# Tuning a Small Binder Against the Catalytic Domain of a Prolyl Oligopeptidase-Family Protein

## How the starting design sits

The target is a peptidase S9 prolyl oligopeptidase catalytic domain-containing protein from Gammaproteobacteria, and the sequence used here may be one domain of it.

Target sequence: MDGLSCPVIFFQGLEDKVVPPNQAERMVAALRSKGLPVAYLAYEGEQHGFRQAKNIKRTLDAELYFYSRVYGFELAEPVEPVTIENLVL

The binder is an 88-residue minibinder.

Starting binder sequence: DRRRRLREILNELIRLVRENFGIDFPSVDEDVEIVEDADGDGDGSYLVVIPPRDRRSDRLLILRVRLAIFRGRPVLVIYSFFIRRRSR

Predicted structure:
Amino acid sequence: MDGLSCPVIFFQGLEDKVVPPNQAERMVAALRSKGLPVAYLAYEGEQHGFRQAKNIKRTLDAELYFYSRVYGFELAEPVEPVTIENLVL
Amino acid sequence: DRRRRLREILNELIRLVRENFGIDFPSVDEDVEIVEDADGDGDGSYLVVIPPRDRRSDRLLILRVRLAIFRGRPVLVIYSFFIRRRSR
């Protein structure tokens, strides 16, 4: 293993008033440039710790989707897809 | 051990942070505690707060993460990632 080698799924609330979300975007770009499978989801109306039911559900669905694609299994029921960069076929 | 695996993966992530943000954060080793996130609903997430090696810097690296492992293959889930000024 020659550095960071695992896929990463990244979630970010957009309403963190202390730190703008561009730091997460810079890390996503760095992970992308390393060729790692990476997904990024950002939620309006959230800070740290997601509180809205739609975002909690989306997070769970997105994790499940991400695992299905990177581990290579089929979901019993479809969930909303997530864009995954550098996904290995 | 899942916690050992998480430390290894976080150290590589921190390496990327040093490279991309130019802030000399230390690796997570036996001297930096990884604390189970009390605000998590028992989902196995961890809160990691890392001060920089340079004590003159006012930056903290803050991570809320979970490690998934299936057939020995890890996936890192990041629920929070930010570099912030220490509060005054």

All structures and binding outcomes described here come from computation; none has been measured.

The starting design meets the target with one helix and two strands. Binder strand 3 lines up beside the target strand V8 to Q12: L76 and I78 form backbone hydrogen bonds with P7, I9 and F11, while the side chains of I78 and V77 rest on V8, I9, F10 and F11. Farther along, F82 touches V19 and R84 touches V18. Binder strand 2 and the start of strand 3 meet the target helix that carries E63, Y67 and Y71. The binder helix lies over a second target helix, where L13, L16, V17 and F21 gather around M27. Each candidate below changes the current lead, which at first is this starting design.

## The paired strand and the face of the helix

The first candidate combines three mutations: N to E at position 20, R to L at position 66 and I to H at position 78. It is predicted to bind far worse, so the starting design remains the current lead. In the lead, N20 makes a backbone hydrogen bond to the target's R26, R66 pairs its positive charge with E63 and hydrogen-bonds to Y67, and I78 sits on V8 and F10. The model finds no trustworthy placement for the variant, so there are no new contacts to read. One plausible contributor is the polar histidine, which replaces a greasy side chain against hydrophobic V8 and F10, but the three mutations can't be separated.

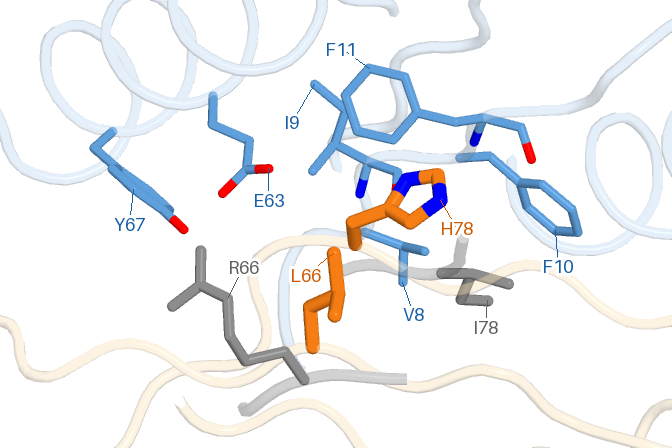
I to H at position 78 and R to L at position 66, with the variant laid onto the earlier design's pose; old side chains are gray, new ones orange, and target residues V8, I9, F10, F11, E63 and Y67 blue. Each close-up shows one of several predicted models, with close polar atoms joined by dashes; the discussion ignores those that don't recur across predictions.

Next come I to A at position 9, A to G at position 68 and F to R at position 82. Together they are predicted to be tolerated, with no real change, and the lead stays as it is. On the helix, A9 gives up I9's contact with the target's C6 for a faint touch on L4. On strand 2, G68 loses the backbone hydrogen bond to Y71 and most of the contact with Y67. On strand 3, R82 keeps V19 and adds a salt bridge to D16 and a hydrogen bond to H48. The new charge pairing may offset the losses elsewhere.

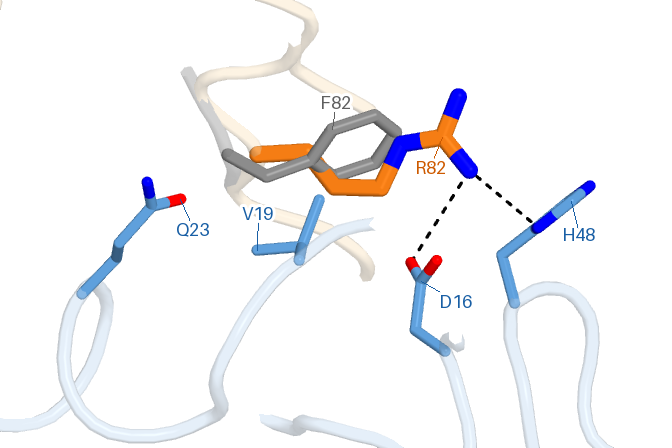
F to R at position 82, with target residues D16, V19, Q23 and H48.

The third candidate carries L to F at position 16, F to I at position 21 and R to Q at position 84. The modelled interface deteriorates, and the lead is kept. F16 still covers M27 and K34 on the target helix and even adds L4 and L31, while I21 loses F21's contact with R26. Q84 only grazes V18. Nearby, L13 leaves M27, and F81 leaves F10 and Q23. The larger ring at position 16 may be crowding its neighbors, though the other two mutations could also be responsible.

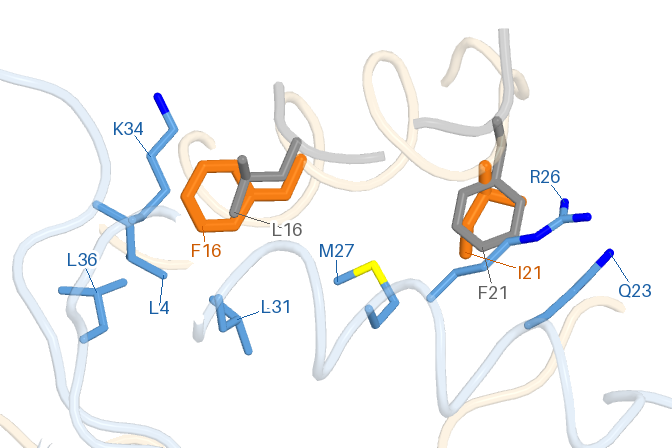
L to F at position 16 and F to I at position 21, with target residues L4, Q23, R26, M27, L31, K34 and L36.

Two larger aromatic side chains arrive together in the next candidate: E to F at position 12 and I to W at position 78. It is expected to be a much weaker binder than the current lead, which stands. On the helix, F12 trades E12's contact with G3 for one with L36 and keeps L4. W78 retains both the contacts with V8 and F10 and the backbone pairing with I9 and F11. F81, however, no longer reaches F10. Tryptophan's bulk may fit poorly here, but the listed contacts don't account for so large a drop.

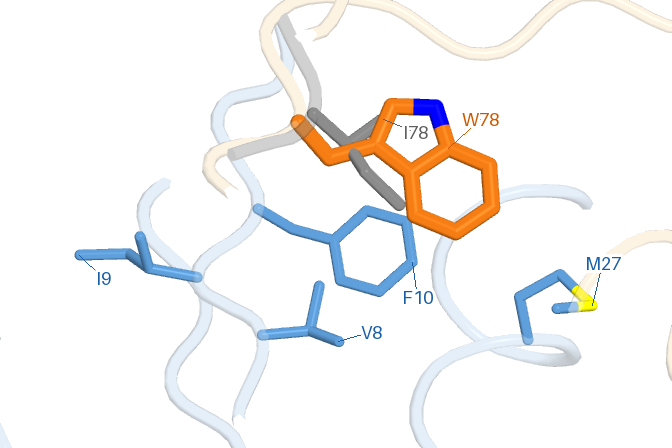
I to W at position 78, with target residues V8, I9, F10 and M27.

The same two positions change again with E to D at position 12 and I to L at position 78. This pair is predicted to be tolerated, leaving binding about level and the lead unchanged. D12 still meets L4 but lets go of G3. L78 keeps the backbone pairing with I9 and F11 and the contact with F10, though not the one with V8. Leucine is close to isoleucine in size and just as greasy, which may be why the strand accepts it.

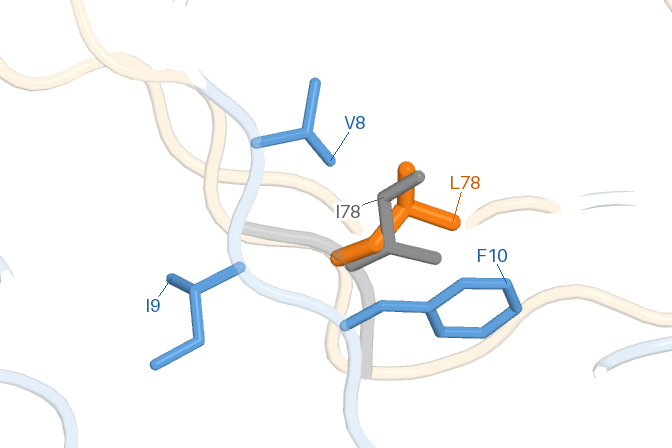
I to L at position 78, with target residues V8, I9 and F10.

## The far end of strand 3

V to I at position 17, R to M at position 66 and F to H at position 82 make up the next candidate. The modelled interface holds steady, and the lead is retained. I17 keeps V17's place against M27. M66 has only slight contact with E63 and Y67, so the salt bridge and hydrogen bond of R66 are gone. H82 still lies against V19 and gains a hydrogen bond to D16, while L16 picks up A30 and L31. These gains may balance the missing salt bridge, which at least doesn't look indispensable in this combination.

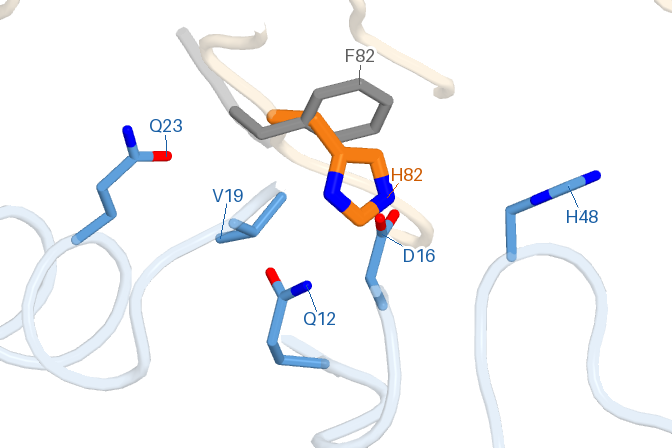
F to H at position 82, with target residues Q12, D16, V19, Q23 and H48.

The following candidate pairs S to A at position 80 with F to L at position 82. It is predicted to be badly damaging, and the current lead remains. S80 has only a light touch on F11 and H48 to begin with, and F82 contacts V19. The model gives no reliable pose for the variant, so its contacts can't be compared. Nothing in the lead's modest contacts at these two positions explains the size of the fall, and neither mutation can be singled out.

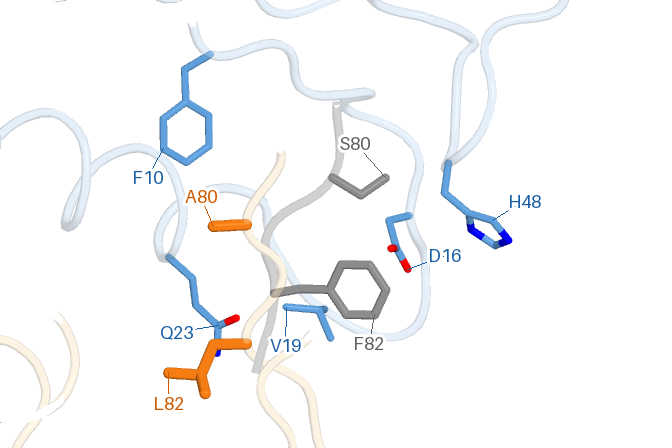
F to L at position 82 and S to A at position 80, with the variant laid onto the earlier design's pose and target residues F10, D16, V19, Q23 and H48.

Next, Y to W at position 79 is joined by I to T at position 83. The result is a poorer predicted binder, so the lead does not change. Y79 rests on F11 and E63 and hydrogen-bonds to E63; W79 keeps only F11. T83 preserves the backbone hydrogen bond to Q23 and adds one from its side chain. R84 loses V18, which F82 now touches. The lost contact with E63 may outweigh the extra hydrogen bond at Q23.

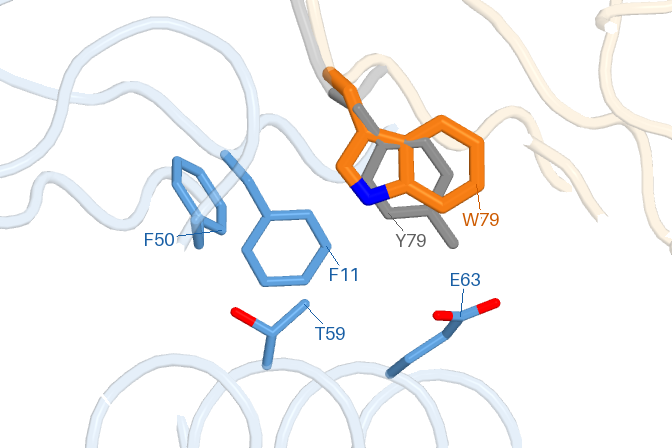
Y to W at position 79, with target residues F11, F50, T59 and E63.

## The helix end, strand 2 and the nearby loop

Three mutations follow: N to Q at position 20, F to R at position 70 and F to Q at position 82. This candidate is a better predicted binder, and all three are carried forward in the new current lead. Q20 keeps the backbone hydrogen bond to R26, and its longer side chain also reaches M27 and A30. R70 still lies on Y71, and Q82 still touches V19. Elsewhere, L16 gains A30 and L31, and Y79 gains T59. The extra reach of Q20 is a likely contributor, but the gain belongs to the combination, since no variant tests the three separately.

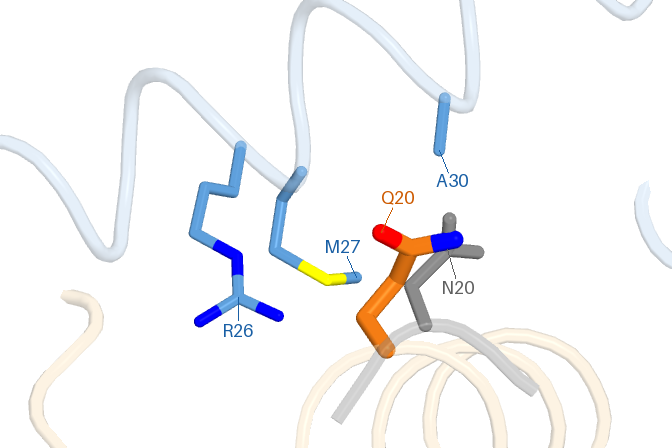
N to Q at position 20, with target residues R26, M27 and A30.

Against this new lead, the next candidate has L to K at position 76 and R to Q at position 84. It is predicted to bind far worse, and the lead holds. L76 pairs through its backbone with P7 and I9 and rests its side chain on V8. K76 keeps all of that and adds C6, while residue 84 shifts from V19 to V18. F81 gains A24, but Q20 loses M27 and R73 loses its side-chain contact with Y71. A charged lysine is probably a poor match for V8, even though the contact survives in the model.

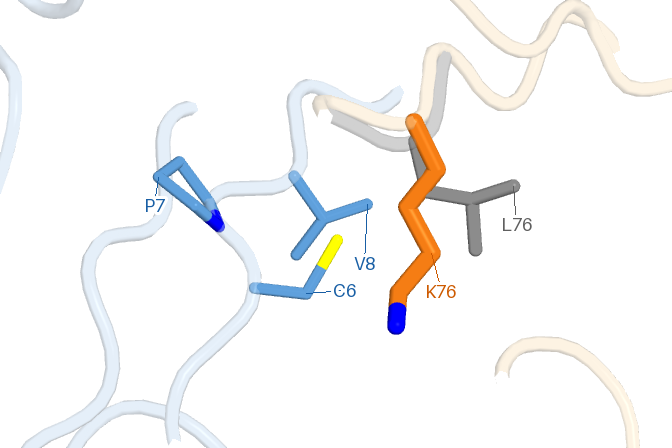
L to K at position 76, with target residues C6, P7 and V8.

Now E to G at position 12 is combined with D to I at position 41. The modelled interface improves, and both mutations join the current lead. G12 has no side chain to speak of, so E12's contacts with G3 and L4 shrink to a faint touch. In the loop, D41 has no steady partner on the target, whereas I41 lies against L60. L13 also gains L4. A greasy isoleucine suits a leucine, which may explain part of the gain, but the two mutations are never tested apart.

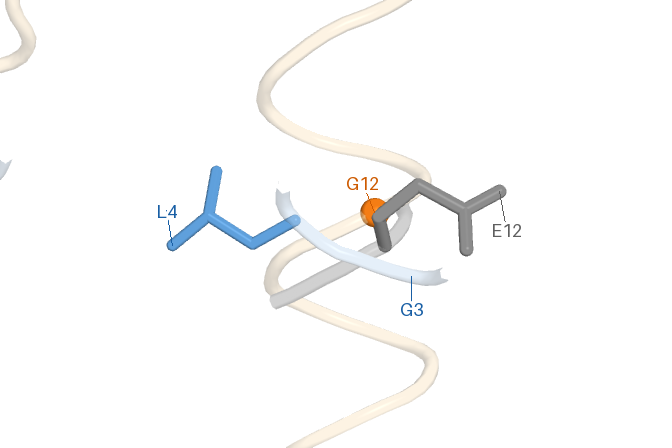
E to G at position 12, with target residues G3 and L4.

Position 12 changes again, G to N, alongside another L to K at position 76. This candidate is expected to be a much weaker binder, so the lead carries on unchanged. N12 actually makes fuller contact with G3 and L4. K76, though, gives up its backbone pairing with P7 and I9 and its place on V8, settling instead near C6, P7 and Y71 with a backbone hydrogen bond to Y71. L13 loses L4 as well. The broken strand pairing is the likeliest cost.

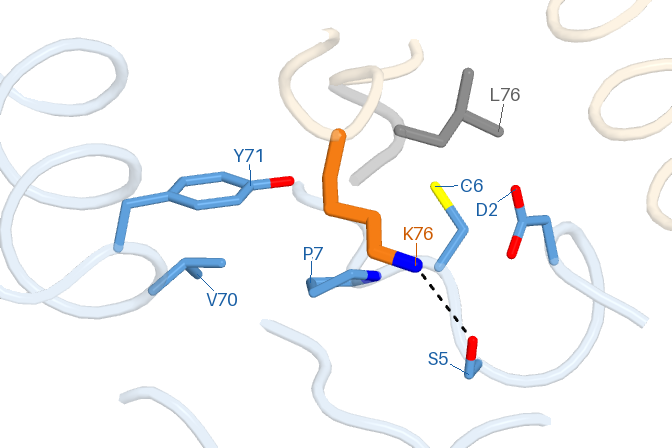
L to K at position 76, with the old binder laid onto the new pose and target residues D2, S5, C6, P7, V70 and Y71.

## The helix core around M27

The next candidate has L to F at position 13 and Q to H at position 20. It is predicted to be tolerated, matching the lead without replacing it. F13 keeps L4 and M27 and adds F10. H20 holds the backbone hydrogen bond to R26 and the contact with A30 but drops M27. Around them, L16 swaps A30 and L31 for L4, R70 gains a backbone hydrogen bond to Y71, F81 reaches A24, and R66 loses its salt bridge with E63. Gains and losses seem to cancel.

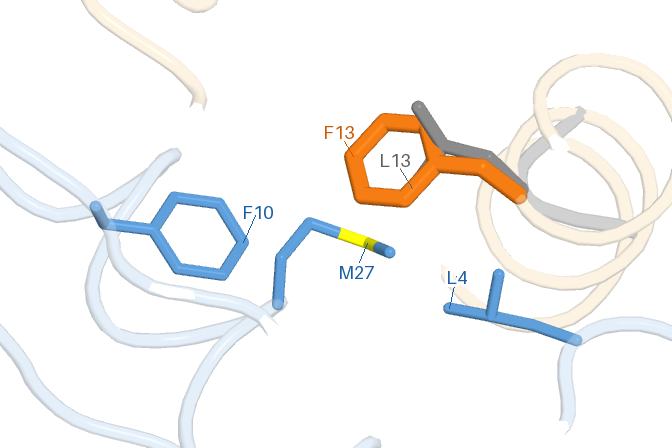
L to F at position 13, with target residues L4, F10 and M27.

I to V at position 9, Q to L at position 20 and F to R at position 21 come next. The modelled interface deteriorates, and the current lead is kept. V9 still touches C6. L20 stays on M27 but loses the backbone hydrogen bond to R26 and the contact with A30. R21 keeps Q23 alone, giving up R26 and M27. Placing a positive arginine where a phenylalanine had met the target's own R26 may be unfavorable, though the changes at position 20 could weigh just as much.

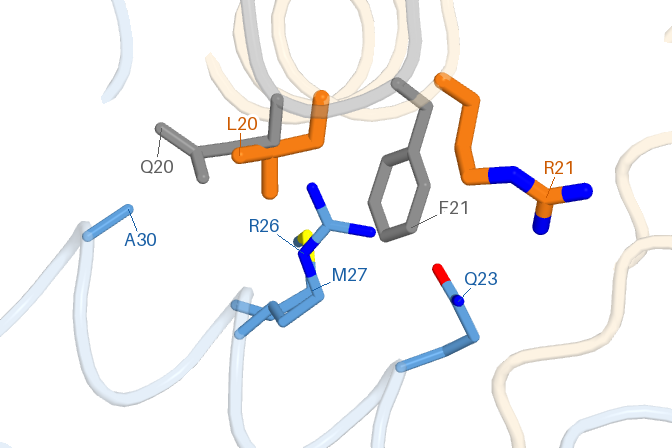
Q to L at position 20 and F to R at position 21, with target residues Q23, R26, M27 and A30.

A further candidate holds R to K at position 15, R to K at position 66 and A to L at position 68. Predicted binding is essentially level, so the lead stays put. K15 makes a firmer contact with D2 than R15 did. K66 preserves the salt bridge with E63, as expected when one positive side chain replaces another. L68 keeps Y67 and the backbone hydrogen bond to Y71, and also lies on Y71. V77 loses E63, with no visible net cost.

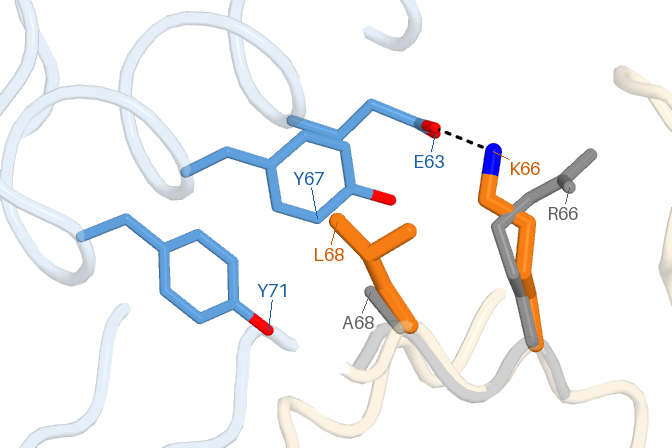
A to L at position 68 and R to K at position 66, with target residues E63, Y67 and Y71.

L to I at position 13, V to N at position 75 and F to D at position 81 are then combined. This is predicted to be severely damaging, and the lead remains. I13 only grazes L4 and M27. N75 keeps P7, F66 and Y67, loses V70, and hydrogen-bonds to Y71. D81 retains M27 but not Q23. L16 leaves L31, and Q20 leaves M27 and A30, while Q82 gains a hydrogen bond to H48. Putting polar or charged groups at two greasy positions is a reasonable suspect, although the share of each is unknown.

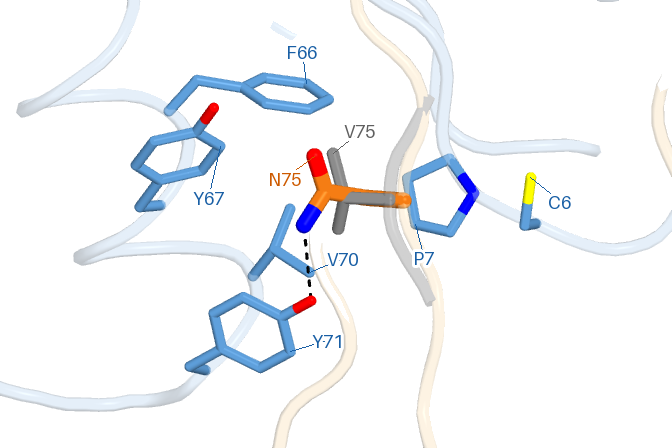
V to N at position 75, with target residues C6, P7, F66, Y67, V70 and Y71.

L to T at position 13 appears with I to L at position 83. The pair is predicted to be tolerated, and the lead is unchanged. T13 has only light contact with L4 and M27, and Q20 drops M27. L83 keeps the backbone hydrogen bond to Q23 but not the side-chain contact. In return, R70 gains a backbone hydrogen bond to Y71, and L76 gains L4. Those additions may make up for the thinner helix contact.

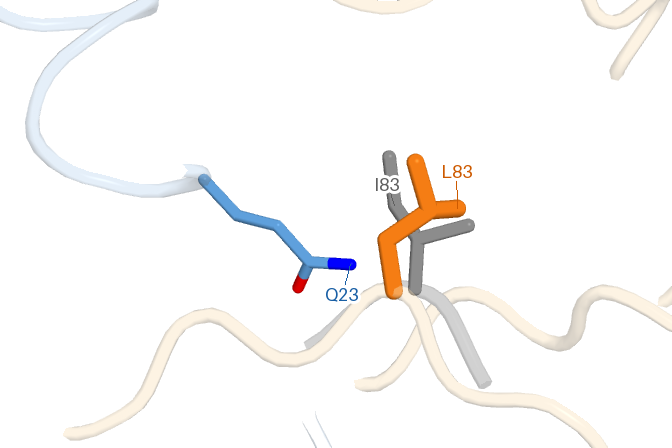
I to L at position 83, with target residue Q23.

The next candidate combines L to D at position 13 with V to A at position 17. It is a poorer predicted binder, and the current lead stands. D13 brushes M27 and L31 and loses L4, A17 barely reaches M27, and Q20 lets go of M27 too. Three side chains thus loosen their hold on one target methionine. A negative charge beside such greasy residues is probably unwelcome, but the smaller alanine may also contribute.

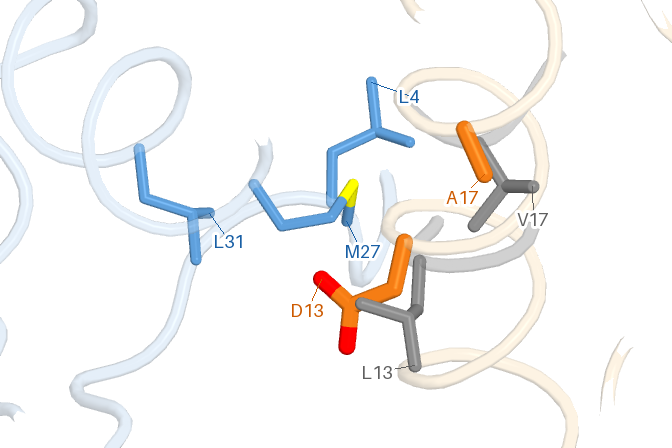
L to D at position 13 and V to A at position 17, with target residues L4, M27 and L31.

Finally, L to W at position 16 is paired with I to L at position 83. The candidate is predicted to bind worse, so the lead is not replaced. W16 keeps M27 and A30 and adds L4 and R26, but gives up L31 and K34. V17 and Q20 both lose M27, and Q20 also loses A30. L83 still touches Q23 without its backbone hydrogen bond. Since L83 is tolerated in an earlier pair, the bulky tryptophan is the stronger suspect, though not a proven one.

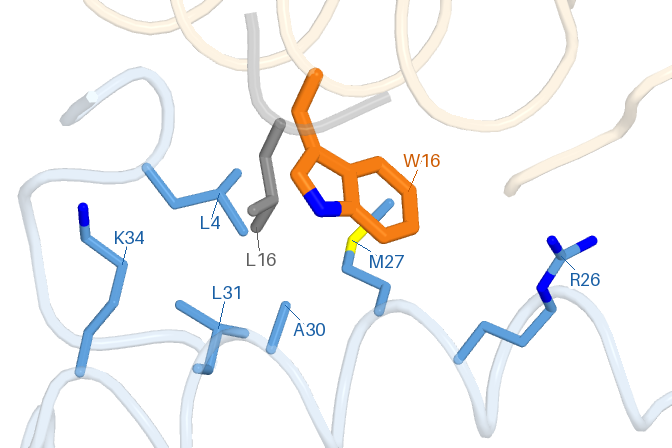
L to W at position 16, with target residues L4, R26, M27, A30, L31 and K34.

The overall best is therefore the lead reached with G12 and I41, which also carries Q20, R70 and Q82. It is a better predicted binder than the starting design.

Final binder sequence: DRRRRLREILNGLIRLVREQFGIDFPSVDEDVEIVEDADGIGDGSYLVVIPPRDRRSDRLLILRVRLAIRRGRPVLVIYSFQIRRRSR

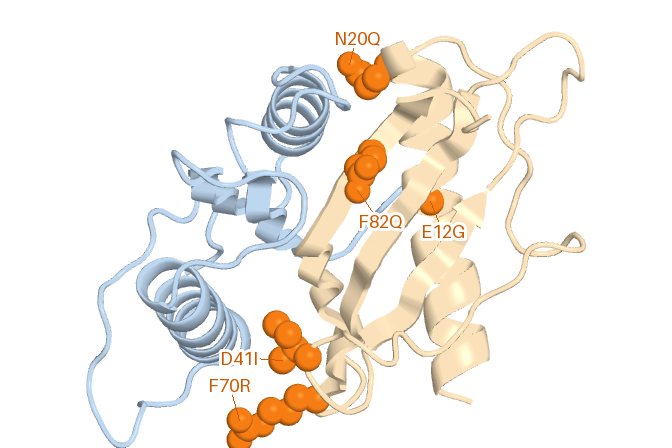
The whole final complex, with the target in pale blue, the binder in pale orange and the side chains that differ from the start as orange spheres.

## What this target wants from a binder

The predictions favor a greasy strand paired with the target's V8 to F11. At position 78, isoleucine or leucine fits, while histidine and tryptophan both appear in candidates that fall sharply. Position 76 favors leucine: lysine sits in two strongly weakened candidates with different partners, the clearest repeated warning here. Valine at 75 and phenylalanine at 81 look worth keeping, though their polar replacements are tested only together.

Over the target helix around M27, leucine at position 16 is favored over phenylalanine and tryptophan, both of which come with losses. Position 13 accepts phenylalanine or threonine in some combinations, but aspartate accompanies a loss. Phenylalanine at 21 is the safer choice, since isoleucine and arginine both appear in weaker candidates. At position 20, glutamine is part of an improvement and histidine is tolerated, whereas glutamate and leucine appear in weaker combinations.

Toward D16, V19 and H48, position 82 suits polar side chains: arginine and histidine are tolerated, and glutamine is part of an improvement. Tyrosine at 79, which reaches E63, is best left alone. Position 66 is more forgiving, as lysine and even methionine are tolerated in company. Glycine at 12, isoleucine at 41 facing L60, and arginine at 70 on Y71 all belong to improved combinations, so their individual worth remains open.

In short, the predictions favor medium-sized greasy side chains along the paired strand and over M27, with polar ones near D16 and H48. They advise against charge at the center of the strand and against oversized rings at positions 16 and 78.